The target is a PemK/MazF family toxin from a type II toxin-antitoxin system of an Actinomycetes bacterium.

Target sequence: MTMERGELFLAPFTYADLEGVKRRPVCAVSLSEFNRGPDVIVAMVTSSRARLQGPGLGDVLLSDWRSEGLLTASVVRTGRLQTMESRLLSARLGVLSERDAAVGGDALRGVLDLG

The binder is an antibody Fv, starting from: VH: DVQLQESGPSLVKPSQTLSLTCSVTGDSVTNERWSWIRKFPGNRLEYMGYVFKADTTYYNPSLKSRISITRDTSKNQYYLDLNSVTTEDTATYYCANGAFDYWGQGTLVTVSA VL: DIVLTQSPATLSVTPGNSVSLSCRASQSVDDHLHWYQQKSHESPRLLIKYASELESGIPSRFSGSGSGTDFTLSINSVETEDFGMYFCQQSEAYPMTFGGGTKLEIK

A model of the two together, with the target as the first chain:
């Protein structure tokens, strides 16, 4: 299934110690045609209280997180991008609302200095 | 006031499908994330998964090939199907809302020949 | 999976005394750690959410603290209705996981 920009997925988030793999939400930000290949570009999603209370440049405080399929209030961090193999993404959690996706697009363009 | 109640068989034979129903009153199944949790003998709790709007689901990877969680909005119910059970699936099964502040009473399901 | 380790496994206390229960996570869960009480033949009851937020209707003798990997549930002046099992649960990472529990029993 082709992943679409604005969709939320679980991704493995690994640390070398304790063999820990934790699965956290990520937001797909790459074009659907790109996503038909082996890779997808994602922005990290956090529920950190520090980010919720003091979002930095490129942080998008999600207005509609509950309907978007997230467990709690969350921030999309457009300054924290990662290319991942598409096969590593698991359960589709939901999709950003139109208004959160618009804010996300603006934030991403700003962080990347693309006008 | 939200209330949840599990119903279904208390005894299931190995290799069969365990099927449970959660009836919800005081809230709509449509607008919330509805979960199944089970408690094994020895007090170990395991989060099994949820169903959400647009029938979006999450399943614990430990159960992914065997578990199905569905809902029927017209009956305000949601369901657990666990396939190919073994005696290790003997547990008390709970339904709960997404925030886990409302739980059903729990129903003990024994898997035995 | 994030493993939550609760200690002690059993805690014996005389009513009126205060106790603390420990929950340690194998990885940081930020403040996404919640506490439940479960008495015999009952379902779990949410006590504390987000490490320190007391759930509505829970007596103020219960409190929670911690962040990251180390969390504590405190019960000031234990009452007889407080005996039972206590579980921590994290919602930071999927799958959500529970600790193994601490049994609080009368000394």
């Amino acid at each position: 299934m082709t992943m679409e920009r604005g969709e939320l997925f679980l991704a493995p988030f690994t640390y070398a110690d304790l063999e820990g793999v934790k699965r956290r939400p990520v937001c797909a930000v790459s074009l659907s045609e790109f996503n038909r290949g082996p890779d997808v570009i994602v922005a990290m999603v956090t529920s950190s209280r520090a980010r919720l209370q003091g979002p930095g440049l490129g942080d998008v405080l999600l207005s509609d997180w509950r309907s978007e399929g997230l467990l709690t209030a969350s921030v999309v961090r457009t300054g924290r991008l990662q290319t991942m193999e598409s096969r590593l993404l698991s359960a589709r959690l939901g999709v950003l609302s139109e208004r959160d996706a618009a804010v996300g697009g603006d934030a991403l363009r700003g962080v990347l200095d693309l006008g | 006031d939200v209330q949840l109640q599990e119903s279904g068989p208390s005894l299931v034979k190995p290799s069969q499908t365990l099927s449970l129903t959660c009836s919800v009153t005081g809230d709509s199944v449509t607008n919330e994330r509805w979960s199944w949790i089970r408690k094994f003998p020895g007090n170990r709790l395991e989060y099994m998964g949820y169903v959400f709007k647009a029938d979006t689901t999450y399943y614990n990877p430990s159960l992914k090939s065997r578990i199905s969680i569905t809902r029927d909005t017209s009956k305000n119910q949601y369901y657990l199907d666990l396939n190919s059970v073994t005696t290790e699936d003997t547990a008390t099964y709970y339904c709960a809302n997404g925030a886990f502040d409302y739980w059903g009473q729990g129903t003990l399901v024994t898997v035995s020949a | 999976d994030i493993v939550l380790t609760q200690s002690p496994a059993t805690l014996s206390v005389t009513p009126g005394n205060s106790v603390s229960l420990s929950c340690r996570a194998s990885q940081s869960v930020d403040d996404h750690l919640h506490w439940y009480q479960q008495k015999s033949h009952e379902s779990p009851r949410l006590l504390i959410k987000y490490a320190s937020e007391l759930e509505s209707g829970i007596p103020s003798r219960f409190s929670g603290s911690g962040s990251g990997t180390d969390f504590t549930l405190s019960i000031n002046s234990v009452e007889t209705e407080d005996f039972g099992m206590y579980f921590c649960q994290q919602s930071e990472a999927y799958p959500m996981t529970f600790g193994g529990g601490t049994k609080l029993e009368i000394k």

The site on the toxin includes a basic strand segment (K22, R23, R24), the nearby S47 to R49, a stretch from S67 to T72, and the nonpolar side chains of L10, P25 and L93. Numbering runs sequentially along each chain, without an antibody numbering scheme. Binder residues carry VH or VL, and residues without a prefix belong to the target.

All structures and binding outcomes here are computed, with no affinity measurements behind them. Each candidate adds a mutation to the incumbent, the best design so far, and is compared with it.

## Candidate 1

What does VH F100L, in CDR-H3, do to binding?

Prediction: Binding is reduced. The phenylalanine has no steady contact with the toxin, yet with leucine the complex cannot be modelled confidently. Contacts do not explain this, though the ring may support the antibody's own structure.

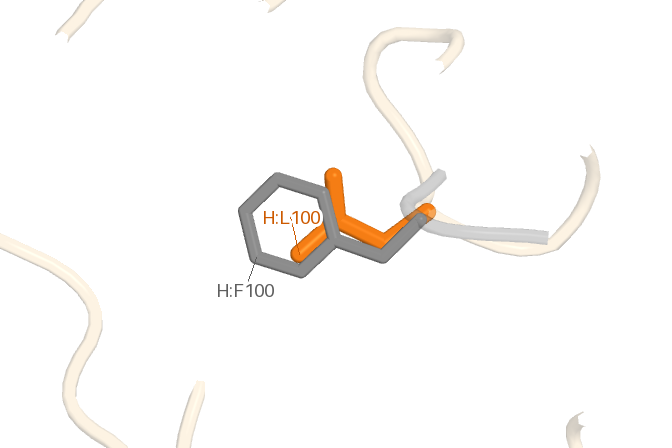
VH F100L, with no target residue near enough to draw; close-ups show the old side chain in gray, the new in orange and target residues in blue. The close-ups each come from a single predicted structure, whose polar contacts are dashed; the text goes by what most predictions agree on, which may be fewer bonds.

## Candidate 2

How does VH Y50W, in CDR-H2, fare?

Prediction: The mutation is expected to be harmful. Tyrosine only grazes G69 and L93, and the tryptophan variant has no reliable binding pose. The larger ring system may not fit the space available.

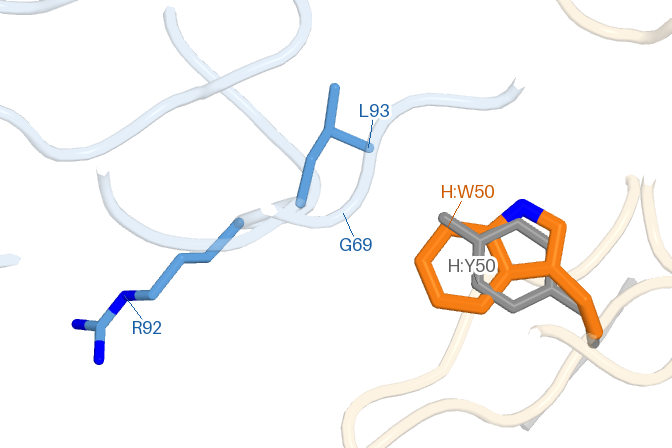
VH Y50W with target G69, R92 and L93.

## Candidate 3

What follows from VH T56K, also in CDR-H2?

Prediction: Lysine is predicted to weaken binding. Threonine rests against L93, while the variant's placement is uncertain. A positive charge is plausibly a poor partner for that leucine, especially with R92 next door.

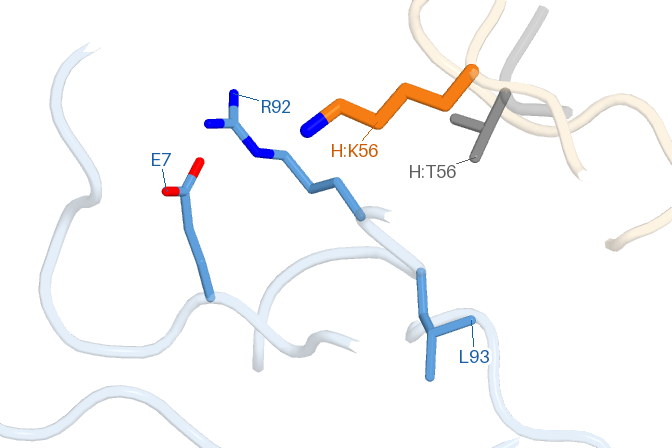
VH T56K with target E7, R92 and L93.

## Candidate 4

What is the effect of VL D30N, in CDR-L1?

Prediction: Binding is reduced. The aspartate only brushes S48 and R49, but asparagine leaves the pose in doubt. Since the two are similar in size, the negative charge may matter near R49 even without a salt bridge.

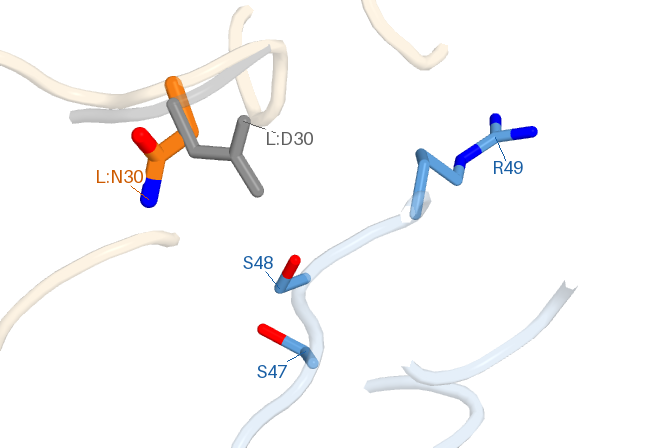
VL D30N with target S47, S48 and R49.

## Candidate 5

How does binding respond to VL Y94N, in CDR-L3?

Prediction: The change is predicted to be harmful. Tyrosine lies against L10, P25 and L71, and its backbone hydrogen-bonds to that of R23. No dependable pose emerges with asparagine, which is probably too small and polar to cover this nonpolar patch.

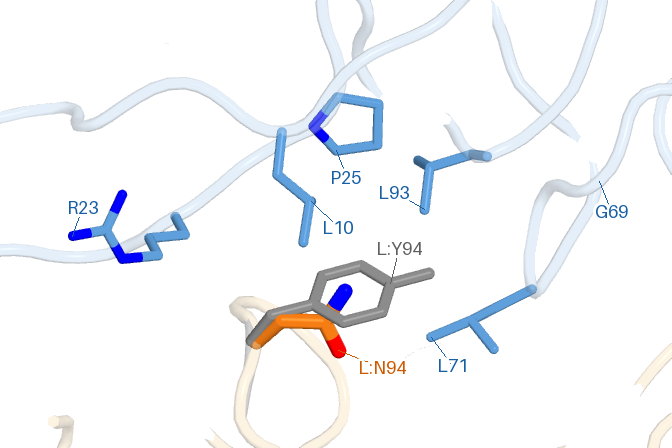
VL Y94N, laid onto the earlier design's pose, with target L10, R23, P25, G69, L71 and L93.

## Candidate 6

What happens with VL D30W?

Prediction: Tryptophan is expected to weaken binding. The aspartate's light touch on S48 and R49 gives way to an uncertain complex. Both this bulky replacement and the small asparagine remove the charge, which suggests that the acid is what suits this basic neighbourhood.

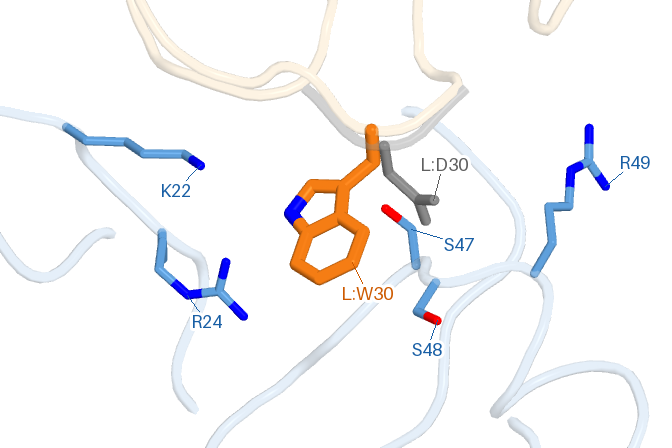
VL D30W with target K22, R24, S47, S48 and R49.

## Candidate 7

What does VL Y94W do?

Prediction: Binding is reduced. Tryptophan is aromatic, like the tyrosine that sits against L10, P25 and L71, but yields no trustworthy pose. Together with the asparagine result, this suggests that the patch needs a particular fit, which extra bulk does not supply.

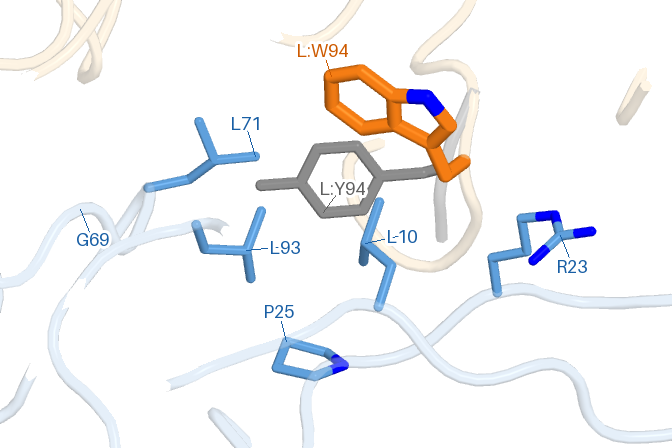
VL Y94W with target L10, R23, P25, G69, L71 and L93.

## Candidate 8

How does VL M96Y, in CDR-L3, compare with the incumbent?

Prediction: It is predicted to weaken binding. Methionine nestles against L71, whereas the tyrosine variant cannot be placed with confidence. A flexible nonpolar chain may adapt to the leucine where a rigid ring cannot.

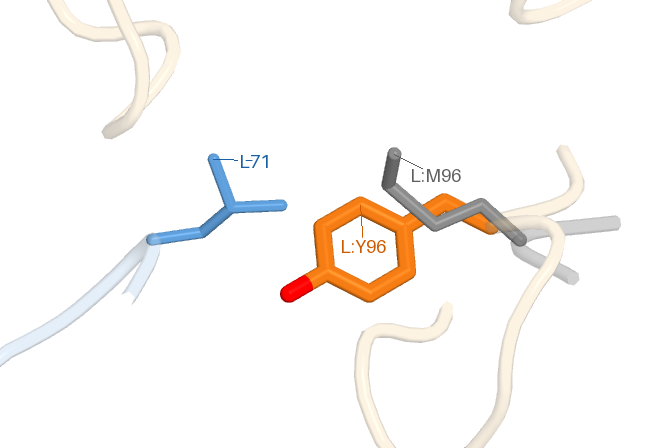
VL M96Y with target L71.

## Candidate 9

What comes of VL A93D, in CDR-L3?

Prediction: Binding is improved. Alanine touches only K22. Aspartate keeps that contact and adds a salt bridge to R23 and a hydrogen bond to its backbone. Elsewhere, VL D1 gains a salt bridge to R23, and VH R33 settles against G69 and L70. The gain likely comes from matching an acid to the basic strand. This candidate becomes the incumbent.

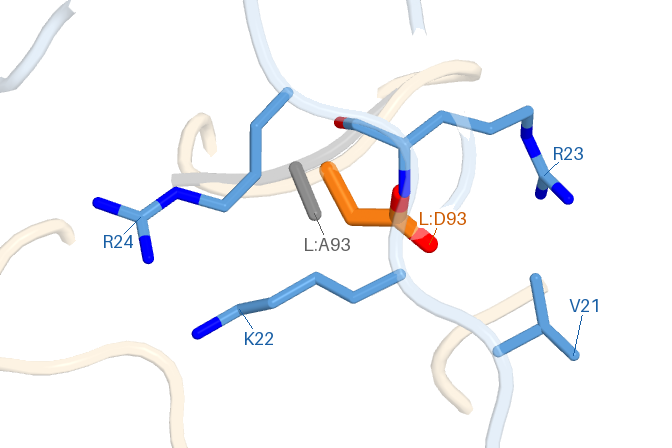
VL A93D with target V21, K22, R23 and R24.

## Candidate 10

What is the outcome of VL Q27F, in CDR-L1?

Prediction: Phenylalanine is expected to be harmful. Glutamine lies against G20, and the variant lacks a convincing pose. A rigid, nonpolar ring may suit this loop less well than a flexible polar chain.

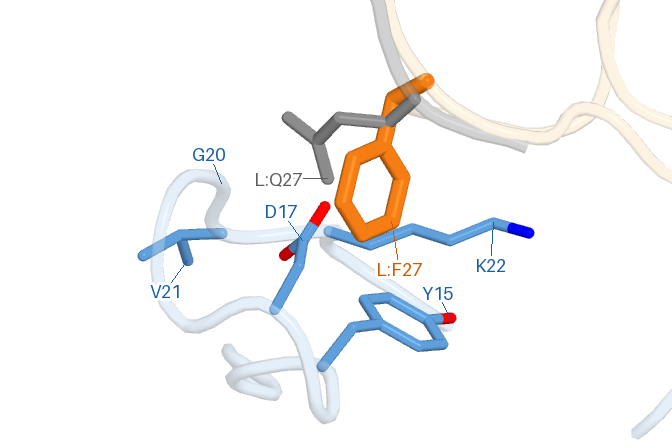
VL Q27F with target Y15, D17, G20, V21 and K22.

## Candidate 11

How does VH K53L, in CDR-H2, affect the complex?

Prediction: Binding is sharply reduced. Lysine contacts S67 and hydrogen-bonds to its backbone, while leucine leaves the binding mode unresolved. A leucine side chain cannot donate a hydrogen bond, which may account for the loss.

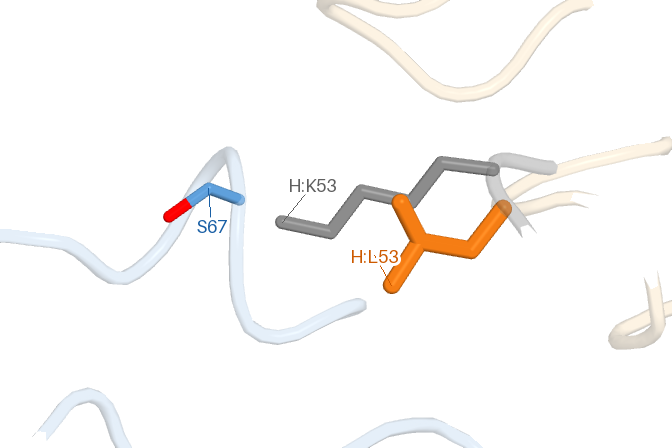
VH K53L with target S67.

## Candidate 12

What does VH T56I do to binding?

Prediction: Isoleucine is predicted to be helpful. It keeps threonine's contact with L93 and also reaches R92. VH F52 gains contact with E68, although VH R33 no longer rests on G69, nor VH K53 on S67. Given the lysine result, this position appears to favor a branched nonpolar side chain, suited to leucine and to the hydrocarbon stem of arginine. The new incumbent carries VL A93D and VH T56I.

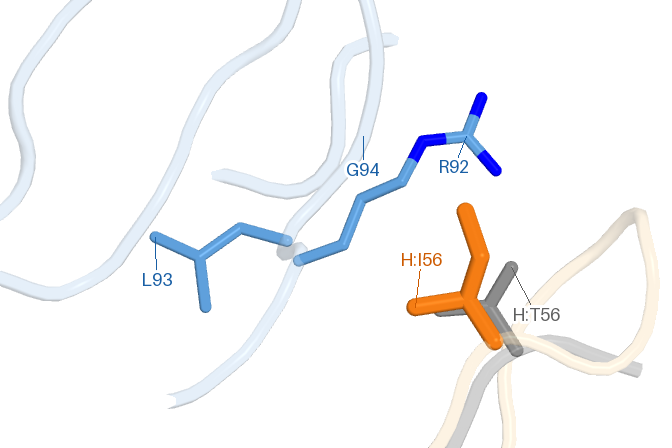
VH T56I with target R92, L93 and G94.

## Candidate 13

What follows from VH D101E, in CDR-H3?

Prediction: Binding is essentially unchanged. Neither acid makes steady contact with the toxin, so lengthening the side chain while keeping its charge seems to matter little. The incumbent stays.

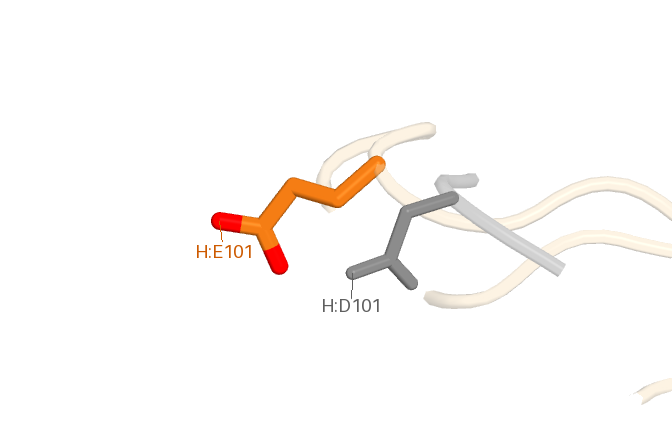
VH D101E, with no target residue near enough to draw.

## Candidate 14

How does VH N31S, in CDR-H1, fare?

Prediction: The swap is expected to be harmless but brings no clear gain. Neither asparagine nor serine steadily engages the target. VL Y94 picks up a contact with L93, to little apparent effect, and the mutation is not kept.

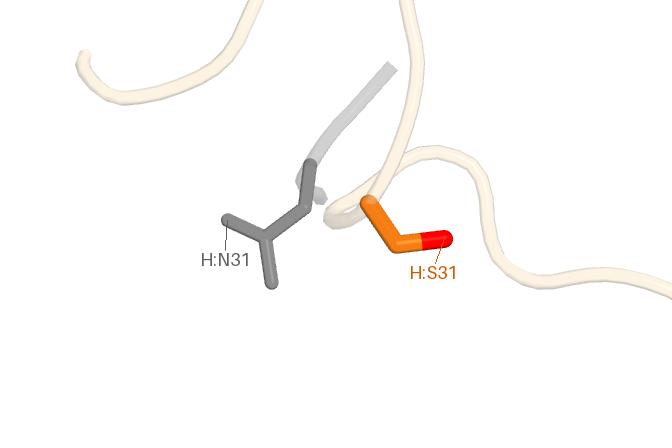
VH N31S, with no target residue near enough to draw.

## Candidate 15

What is the effect of VL Y94F?

Prediction: It is predicted to weaken binding greatly. In this incumbent the tyrosine rests on L10, and removing just its hydroxyl leaves no credible pose. That contact alone does not explain so large a loss. With asparagine and tryptophan also unfavorable, the position seems to need both tyrosine's shape and its polar tip.

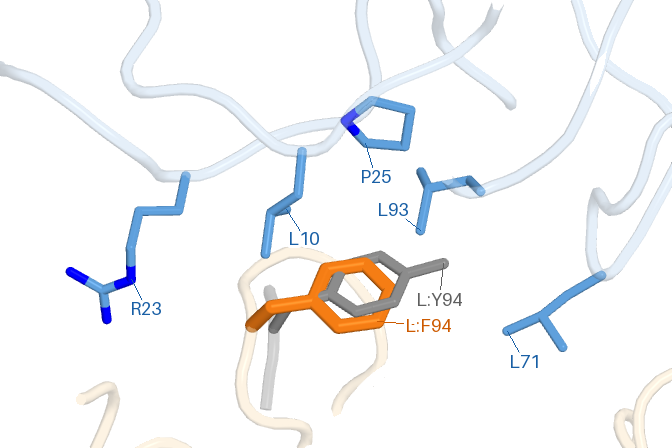
VL Y94F with target L10, R23, P25, L71 and L93.

## Candidate 16

What happens with VH F52N, in CDR-H2?

Prediction: Binding falls steeply. Phenylalanine spreads across S67, E68 and G69, while the asparagine variant has no well-defined placement. A broad ring can lie close over a glycine-containing stretch, and a small amide probably cannot replace that surface.

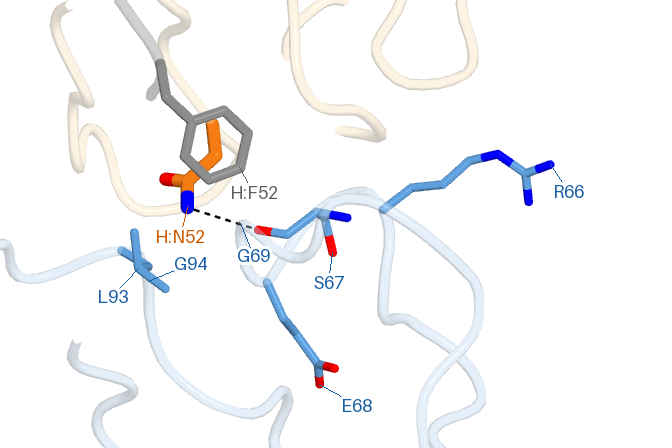
VH F52N with target R66, S67, E68, G69, L93 and G94.

## Candidate 17

How does binding respond to VL P95L, in CDR-L3?

Prediction: Leucine is predicted to strengthen binding greatly. Proline has no steady target contact, whereas leucine leans on R23. The neighbouring VL Y94 gains a hydrogen bond to the backbone of L71 and contact with L93. VL Q27 meets Y15, and VL Y50 loses its packing against T72. Besides adding surface, replacing proline may let the loop seat its tyrosine better. The mutation joins the incumbent.

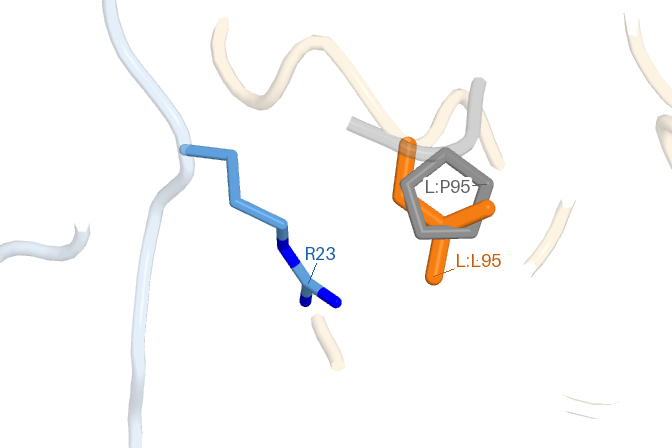
VL P95L with target R23.

## Candidate 18

What comes of VL E92R, in CDR-L3?

Prediction: Binding is reduced. Glutamate lies against K22, forms salt bridges with K22 and R24, and hydrogen-bonds to R24 through its backbone. Arginine loses all of these and only skims S47 and L71. Also gone are the VL D1 salt bridge to R23, the VL S28 hydrogen bond to K22 and the VL Q27 contact with Y15. VL H32 gains contact with T72 and VL Y94 a hydrogen bond to the G69 backbone, but these do not compensate. Repulsion from the basic strand is the likely cause, and the incumbent stays.

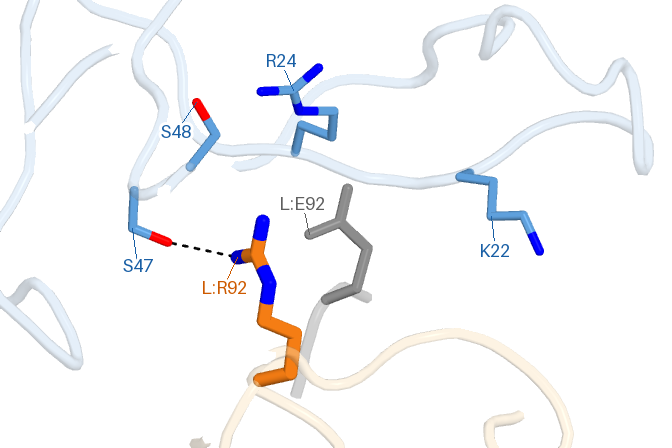
VL E92R with target K22, R24, S47 and S48.

## What the target wants

The best design combines VL A93D, VH T56I and VL P95L. It has a confidently modelled interface and is predicted to bind far better than the starting antibody.

Final sequence: VH: DVQLQESGPSLVKPSQTLSLTCSVTGDSVTNERWSWIRKFPGNRLEYMGYVFKADITYYNPSLKSRISITRDTSKNQYYLDLNSVTTEDTATYYCANGAFDYWGQGTLVTVSA VL: DIVLTQSPATLSVTPGNSVSLSCRASQSVDDHLHWYQQKSHESPRLLIKYASELESGIPSRFSGSGSGTDFTLSINSVETEDFGMYFCQQSEDYLMTFGGGTKLEIK

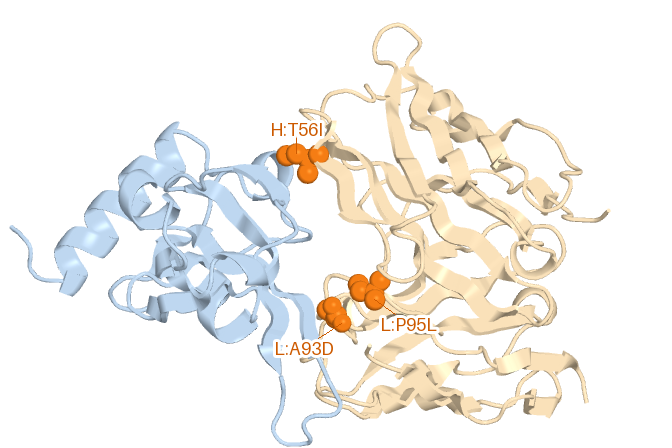
The whole final complex, with the target in pale blue, the binder in pale orange and the side chains that differ from the start as orange spheres.

The predictions favor acids facing the toxin's basic residues: VL E92 for K22 and R24, and VL D93, joined by VL D1, for R23. VL D31 and VL E53 pair with R49, and VL H32 and VL Y50 hydrogen-bond to S47 and T72, though these positions were not varied.

On the nonpolar patch, they favor tyrosine at VL 94, covering L10, P25, L70, L71 and L93, with leucine at VL 95 against R23 and flexible methionine at VL 96 against L71. On the VH side, they favor an aromatic ring at 52 over S67 to G69, a hydrogen-bonding lysine at 53 for the S67 backbone, and branched, nonpolar isoleucine at 56 against R92 and L93. VH R33 and VH Y58, also unvaried, add a hydrogen bond to the L70 backbone and contact with L10.

The predictions argue against positive charge at VL 92 or VH 56, removing the acid at VL 30, and larger rings at VH 50, VL 27 or VL 96. They also disfavor losing the ring at VH 52, the lysine at VH 53 or the tyrosine at VL 94, even to phenylalanine. A position without target contacts is not necessarily free to change: conservative swaps at VH 31 and VH 101 appear neutral, but VH F100 is best retained.